Engineer: A tryptophan sits on a strand at the binding site of our target, a DUF2829 domain-containing protein from Alphaproteobacteria.

The target sequence is: MGMGRKGEDGDTASEDQTVVGPATFGLDFGDALRALKRGERVCRAGWNGKSMWLAKTPGSIVPATAASRTGALLAYVEAESVEEVRILPHIDMRAADGSLVIGWLASQTDMLAEDWMIVPADAA

The starting minibinder is: SNLSFPQRVFLQNLREAVERIRAAAAEAGGPGRERRYRELMRAIFREHPAGLRYARKLRRIPLSDDNRRLADDVLRAAQ

Co-folded model of the target and the binder:
Amino acid sequence: MGMGRKGEDGDTASEDQTVVGPATFGLDFGDALRALKRGERVCRAGWNGKSMWLAKTPGSIVPATAASRTGALLAYVEAESVEEVRILPHIDMRAADGSLVIGWLASQTDMLAEDWMIVPADAA
Amino acid sequence: SNLSFPQRVFLQNLREAVERIRAAAAEAGGPGRERRYRELMRAIFREHPAGLRYARKLRRIPLSDDNRRLADDVLRAAQ
């Protein structure tokens, strides 16, 4: 059984791992999705709008009695005659005007972009 | 601030990346710390495709004096 690898116990190998690539900027959409799943907010460098960003909302189970007086949840509860509703996870957008859009729709341009960034927790 | 939100996020991420590079250069050894810093900056902002694209976008951002040294270092590395 020969020596297979360059099995060097190299001290130098560990130094470069902390600097491998830009960890929070210049991301593609796959990296942005992984960041969203970790609970980070993301945005694109090329978005010219004001404070636009995305965040993931985890799924939940909501009792039917919590449905508002109007809206899609109420309509679902009435149509399906259920005691609770499972709401799937979704990605939501802080829109440029400050409103929150529940259910961000990814464009092809966004999905193919490589200028995604993670929004730091202390960013205003 | 005169910067837009994505410009602020861009600059903060860039600053944090450069700070990580400085920390790595300091850990590599005392003598030659500045040489190691410049080598790592080139690796990230010239040789890594995502880093180079990021550095090139820096030219489009109106920079205050607070960010001038950061920008100069990155643009020099990406040159």

Analyst: Every structure and outcome we discuss is computed, not measured. Each trial is compared with the baseline, the best design so far.

Engineer: What happens with histidine in place of Arg8 and leucine in place of Ala50 in the binder?

Analyst: The modelled interface deteriorates sharply. Arg8 in helix 1 only grazes target Ser51 and Ala124, as Ala50 in helix 3 does target Pro22 and Gly26. The variant cannot be placed reliably, and either substitution could be responsible.

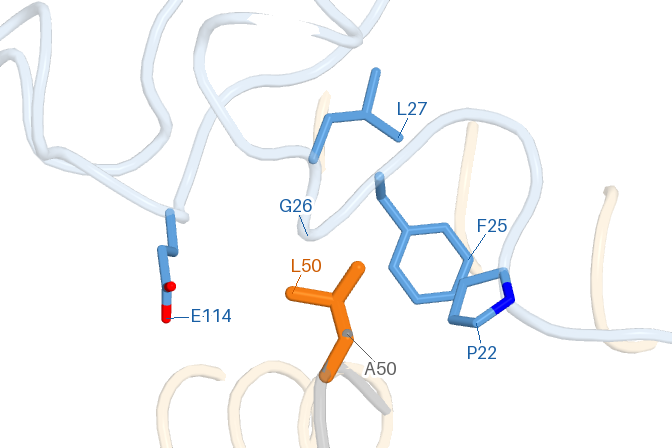
Leucine (orange) in place of Ala50 (gray), with target Pro22, Gly26 and Glu114 in blue. Each close-up shows one of several predicted models, with close polar atoms joined by dashes; the description keeps to bonds found in a majority of the models.

Engineer: And alanine in place of Val9?

Analyst: That is expected to hurt. Val9, in helix 1, rests against target Cys43, Met117 and Val119. With alanine the binder's position becomes uncertain, probably because a methyl group covers too little of this hydrophobic patch.

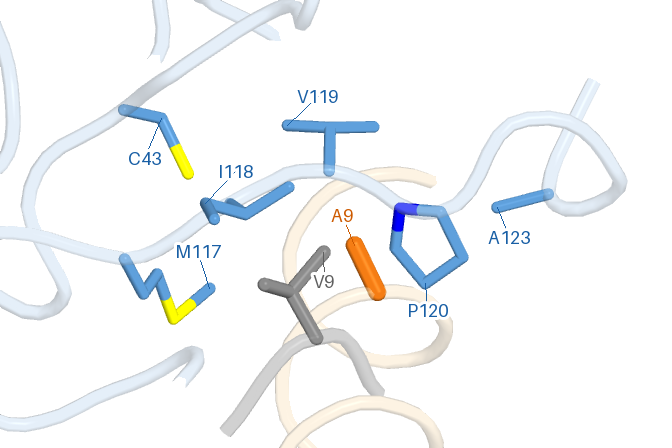
Alanine in place of Val9, with target Cys43, Met117 and Val119.

Engineer: What about arginine in place of Phe10, methionine in place of Arg20 and tyrosine in place of Arg53?

Analyst: This is a much poorer predicted binder, with no dependable placement. Phe10 lies against target Met117, Arg53 forms a salt bridge with target Glu114, and Arg20 makes little contact. Putting charge on a nonpolar contact or removing the salt bridge could each be costly.

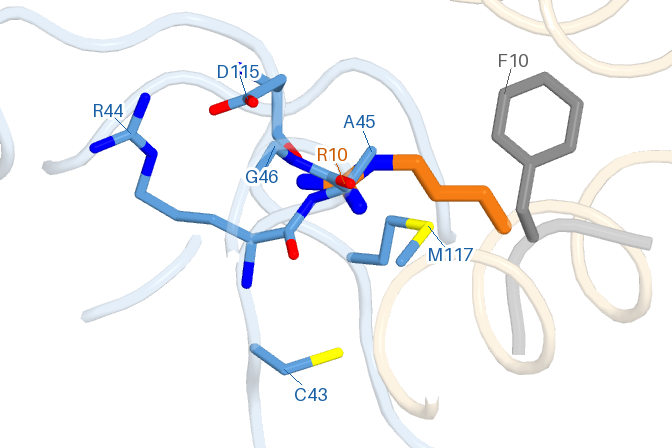
Arginine in place of Phe10, with target Arg44, Asp115 and Met117.

Engineer: How does lysine in place of Pro6 fare?

Analyst: It is computed to be strongly unfavorable. Pro6, near the start of helix 1, sits on target Ala45, and the variant has no clear binding mode. A compact, rigid ring may suit that spot better than a long, charged chain.

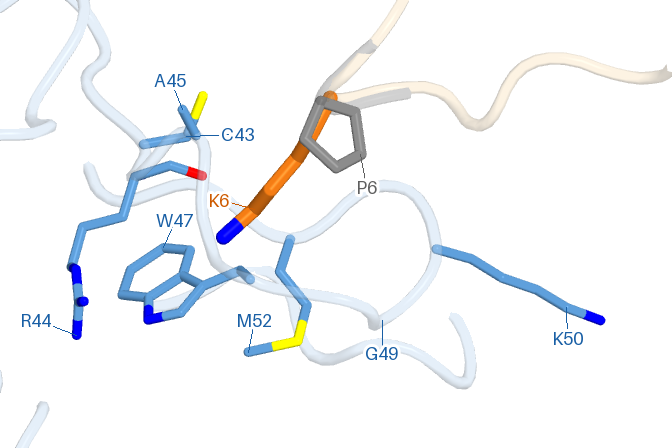
Lysine in place of Pro6, with target Arg44, Ala45 and Trp47.

Engineer: Suppose we have proline in place of Phe5 and alanine in place of Asn13?

Analyst: The pair is expected to hurt badly, leaving the docking unresolved. Phe5 nestles against target Ser51, Trp53 and Val119, while Asn13 hydrogen-bonds to target Thr24 and the backbone of Ile118. Proline lacks the aromatic ring, and alanine's side chain cannot make those bonds.

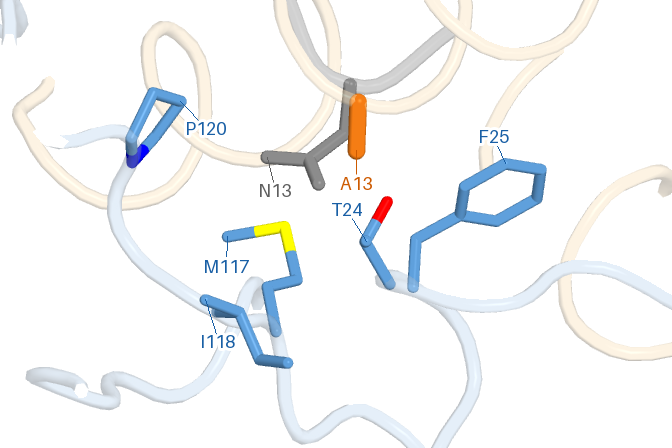
Alanine in place of Asn13, with target Thr24, Phe25 and Ile118.

Engineer: And proline in place of Phe5 alone?

Analyst: The modelled interface again deteriorates severely, and no trustworthy arrangement emerges. This substitution is damaging enough by itself, perhaps through losing the ring against target Trp53 or altering the start of helix 1. The contribution of binder Asn13 remains unknown.

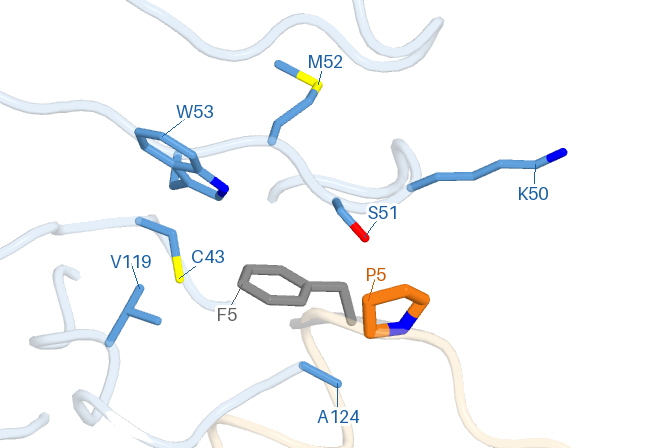
Proline in place of Phe5, with target Ser51, Trp53 and Val119.

Engineer: What of isoleucine in place of Phe5, isoleucine in place of Ala17 and lysine in place of Arg20?

Analyst: Together they are computed to be highly unfavorable, and the new contacts cannot be read. Besides removing the aromatic ring, they add bulk where Ala17 meets target Phe25, which might cause crowding. Lysine keeps the charge of Arg20, which only brushes target Thr18 and Thr24.

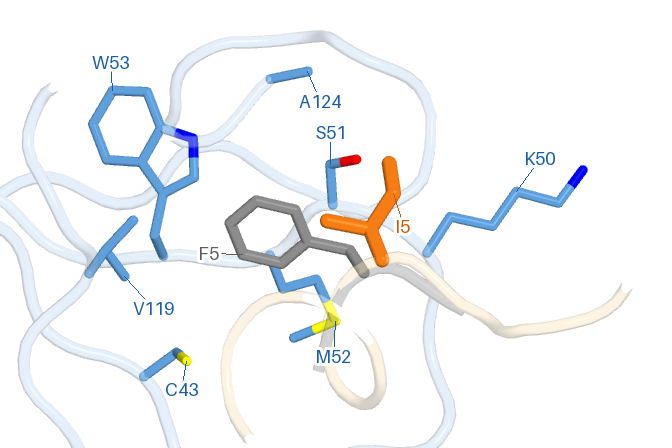
Isoleucine in place of Phe5, with target Ser51, Trp53 and Val119.

Engineer: How about isoleucine in place of Val9 and arginine in place of Lys57?

Analyst: This is a better predicted binder, and it becomes the baseline. Ile9 keeps valine's contacts and also reaches target Pro120. Lys57 skims target Asp115, whereas Arg57 leans on target Ala45, and binder His48 gains contact with target Val20 and Gly21. Fuller packing may explain the gain, but neither substitution can claim it alone.

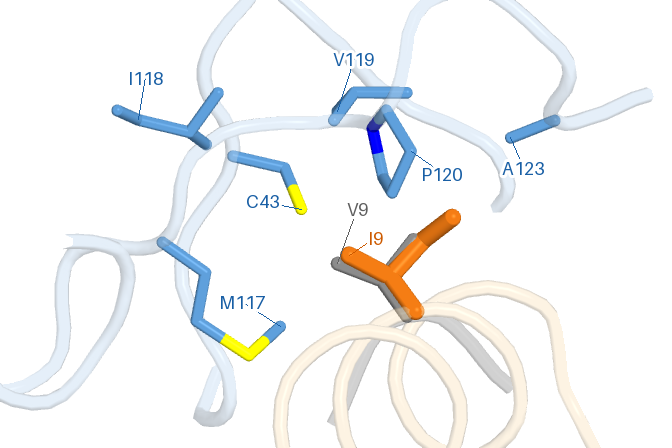
Isoleucine in place of Val9, with target Cys43, Met117, Val119 and Pro120.

Engineer: What follows from isoleucine in place of Arg8 and methionine in place of Ala50?

Analyst: They are expected to hurt greatly, with the binder's location left in doubt. Arg8 hardly reaches target Ala124, while Ala50 sits against target Gly26. Both trials at these positions enlarge Ala50 and remove Arg8, so crowding is plausible, but so is a need for the arginine.

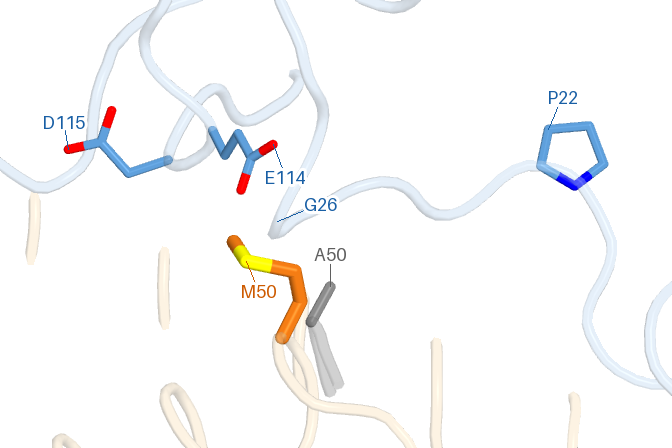
Methionine in place of Ala50, with target Gly26, Glu114 and Asp115.

Engineer: And isoleucine in place of Phe5 by itself?

Analyst: It gives a far poorer predicted binder that finds no settled position. The baseline's Phe5 touches target Cys43, Ser51, Trp53 and Val119. Hydrophobicity alone seems insufficient there, and the broad, flat ring probably matters.

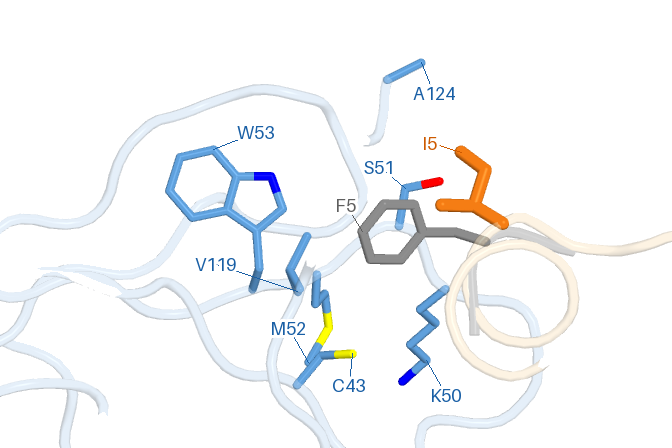
Isoleucine in place of Phe5, with target Cys43, Ser51, Trp53 and Val119.

Engineer: What does valine in place of Ala55 do?

Analyst: The modelled interface improves greatly, so Val55 is carried forward. Neither side chain at this helix 3 position has steady target contact, yet the binder shifts. Phe10 gains target Phe25. Asn13 trades packing on target Thr24 and Phe25 for a hydrogen bond to the Thr24 backbone and contact with Pro120, and binder His48 leaves target Val20. The effect is presumably indirect, perhaps through packing between the binder's helices.

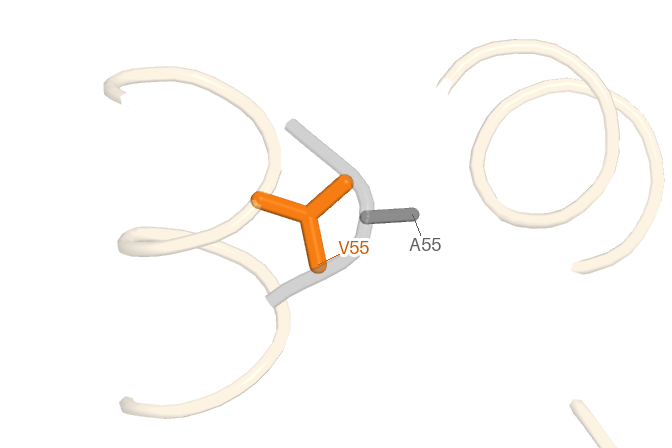
Valine in place of Ala55, with no target residue close enough to draw.

Engineer: What about tryptophan in place of Ala24 and serine in place of His48?

Analyst: That is computed to be very unfavorable. Ala24 lightly touches target Val19 and Val20, but in a shifted complex Trp24 lies on target Cys43, Met117, Val119, Pro120 and Ala123, and bonds to the Lys50 backbone. His48, in a binder loop, contacts target Ala23 and bonds to the Gly26 backbone, whereas Ser48 bonds to the target's Thr24 backbone. Binder Asn13 and Arg20 also lose backbone partners. The tryptophan may compete for the patch that binder Ile9 covers, though serine could share the blame.

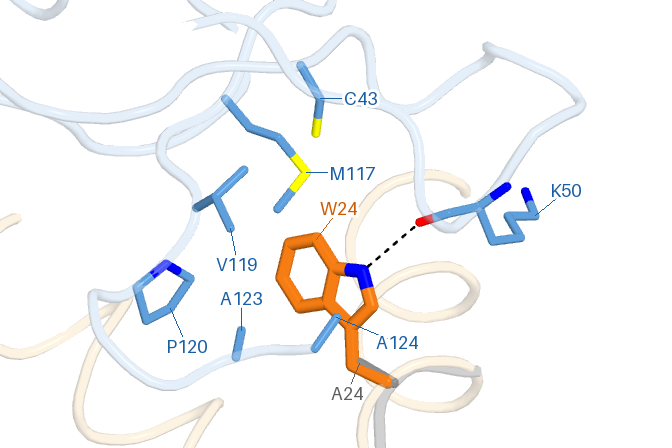
Tryptophan in place of Ala24, with target Cys43, Lys50, Met117 and Val119.

Engineer: And arginine in place of Phe5 with leucine in place of Arg46?

Analyst: The modelled interface deteriorates drastically, leaving no credible fit. Arg46, in helix 2, scarcely meets target Ala13. Losing Phe5 from its largely nonpolar site is the likelier cause given the earlier trials, although this pair doesn't isolate it.

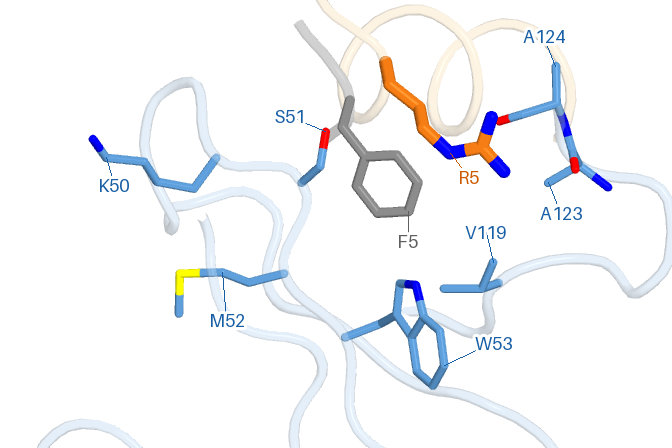
Arginine in place of Phe5, with target Ser51, Trp53 and Val119.

Engineer: How do lysine in place of Arg57, valine in place of Ala71 and threonine in place of Val74 fare?

Analyst: They are expected to help, and all enter the baseline. None of these positions, in helices 3 and 4, holds steady target contact before or after. Binder Ile44 gains target Ala23 while binder Leu40 loses target Val20, so the contacts don't really explain the gain.

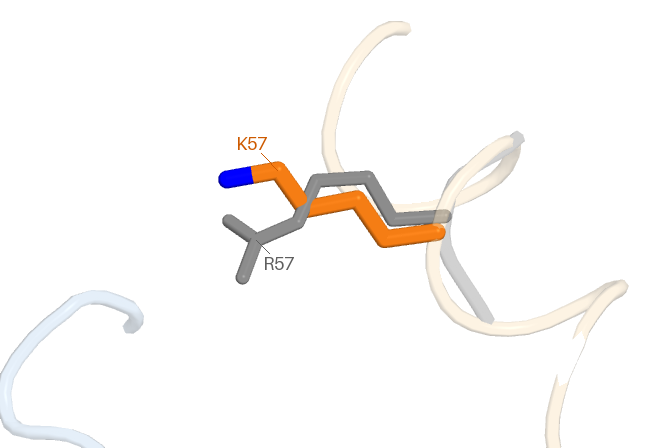
Lysine in place of Arg57, with no target residue close enough to draw.

Engineer: What happens with valine in place of Ile9?

Analyst: Predicted binding is essentially unchanged, and the baseline keeps Ile9. Both residues contact target Met117 and Val119, with isoleucine adding Pro120 and valine Cys43. Either branched side chain appears to fill the patch adequately in this design.

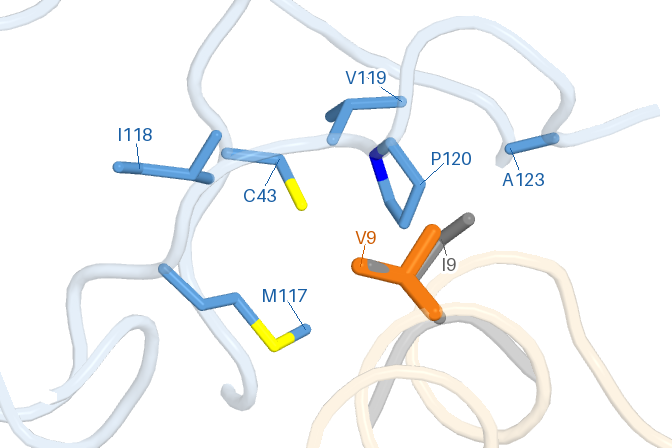
Valine in place of Ile9, with target Cys43, Met117, Val119 and Pro120.

Engineer: And asparagine in place of Phe5, asparagine in place of Gln12 and methionine in place of Tyr54?

Analyst: The result is a far poorer predicted binder whose orientation is uncertain. It gives up the Phe5 ring, shortens Gln12, which touches target Pro120 and hydrogen-bonds to Asp122, and removes the Tyr54 ring from target Ala45. Any of these could contribute.

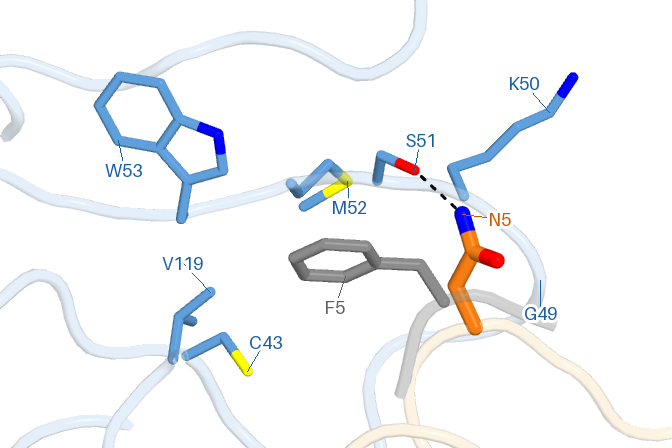
Asparagine in place of Phe5, with target Cys43, Ser51, Trp53 and Val119.

Engineer: Which design comes out best overall?

Analyst: The one carrying Ile9, Val55, Val71 and Thr74, with Lys57 restored. It is a far better predicted binder than the start, and its interface is modelled with confidence.

Its sequence is: SNLSFPQRIFLQNLREAVERIRAAAAEAGGPGRERRYRELMRAIFREHPAGLRYVRKLRRIPLSDDNRRLVDDTLRAAQ

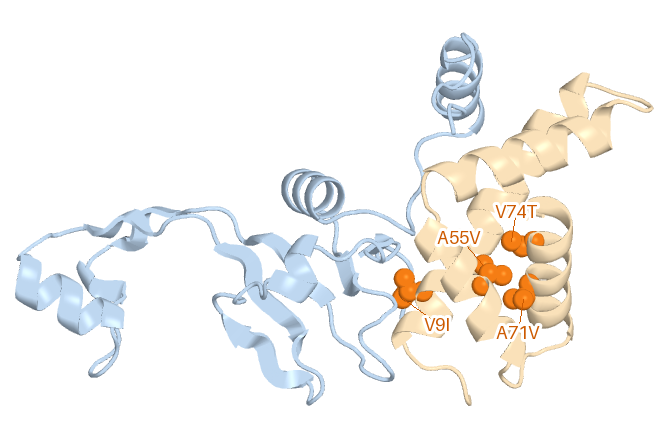
The whole final complex, with the target pale blue, the binder pale orange and side chains that differ from the start as orange spheres.

Engineer: So what does this target want from a binder?

Analyst: The predictions favor a hydrophobic face on helix 1: aromatic Phe5 against target Trp53, compact Pro6 on target Ala45, and isoleucine or valine at position 9 over target Met117 and Val119. The best model also surrounds target Phe25 with binder Phe10, Leu14, Ile44 and Phe45. Binder Gln12, Asn13, Arg20 and His48 supply hydrogen bonds, and Arg36 pairs with target Asp16, though none of these supporting residues is tested alone. Away from the interface, valine is favored over alanine at binder position 55.

The predictions argue against replacing the binder's Phe5, putting lysine at position 6 or shrinking position 9 to alanine. They also caution against bulky side chains at positions 24 and 50, although that evidence comes only from combined substitutions.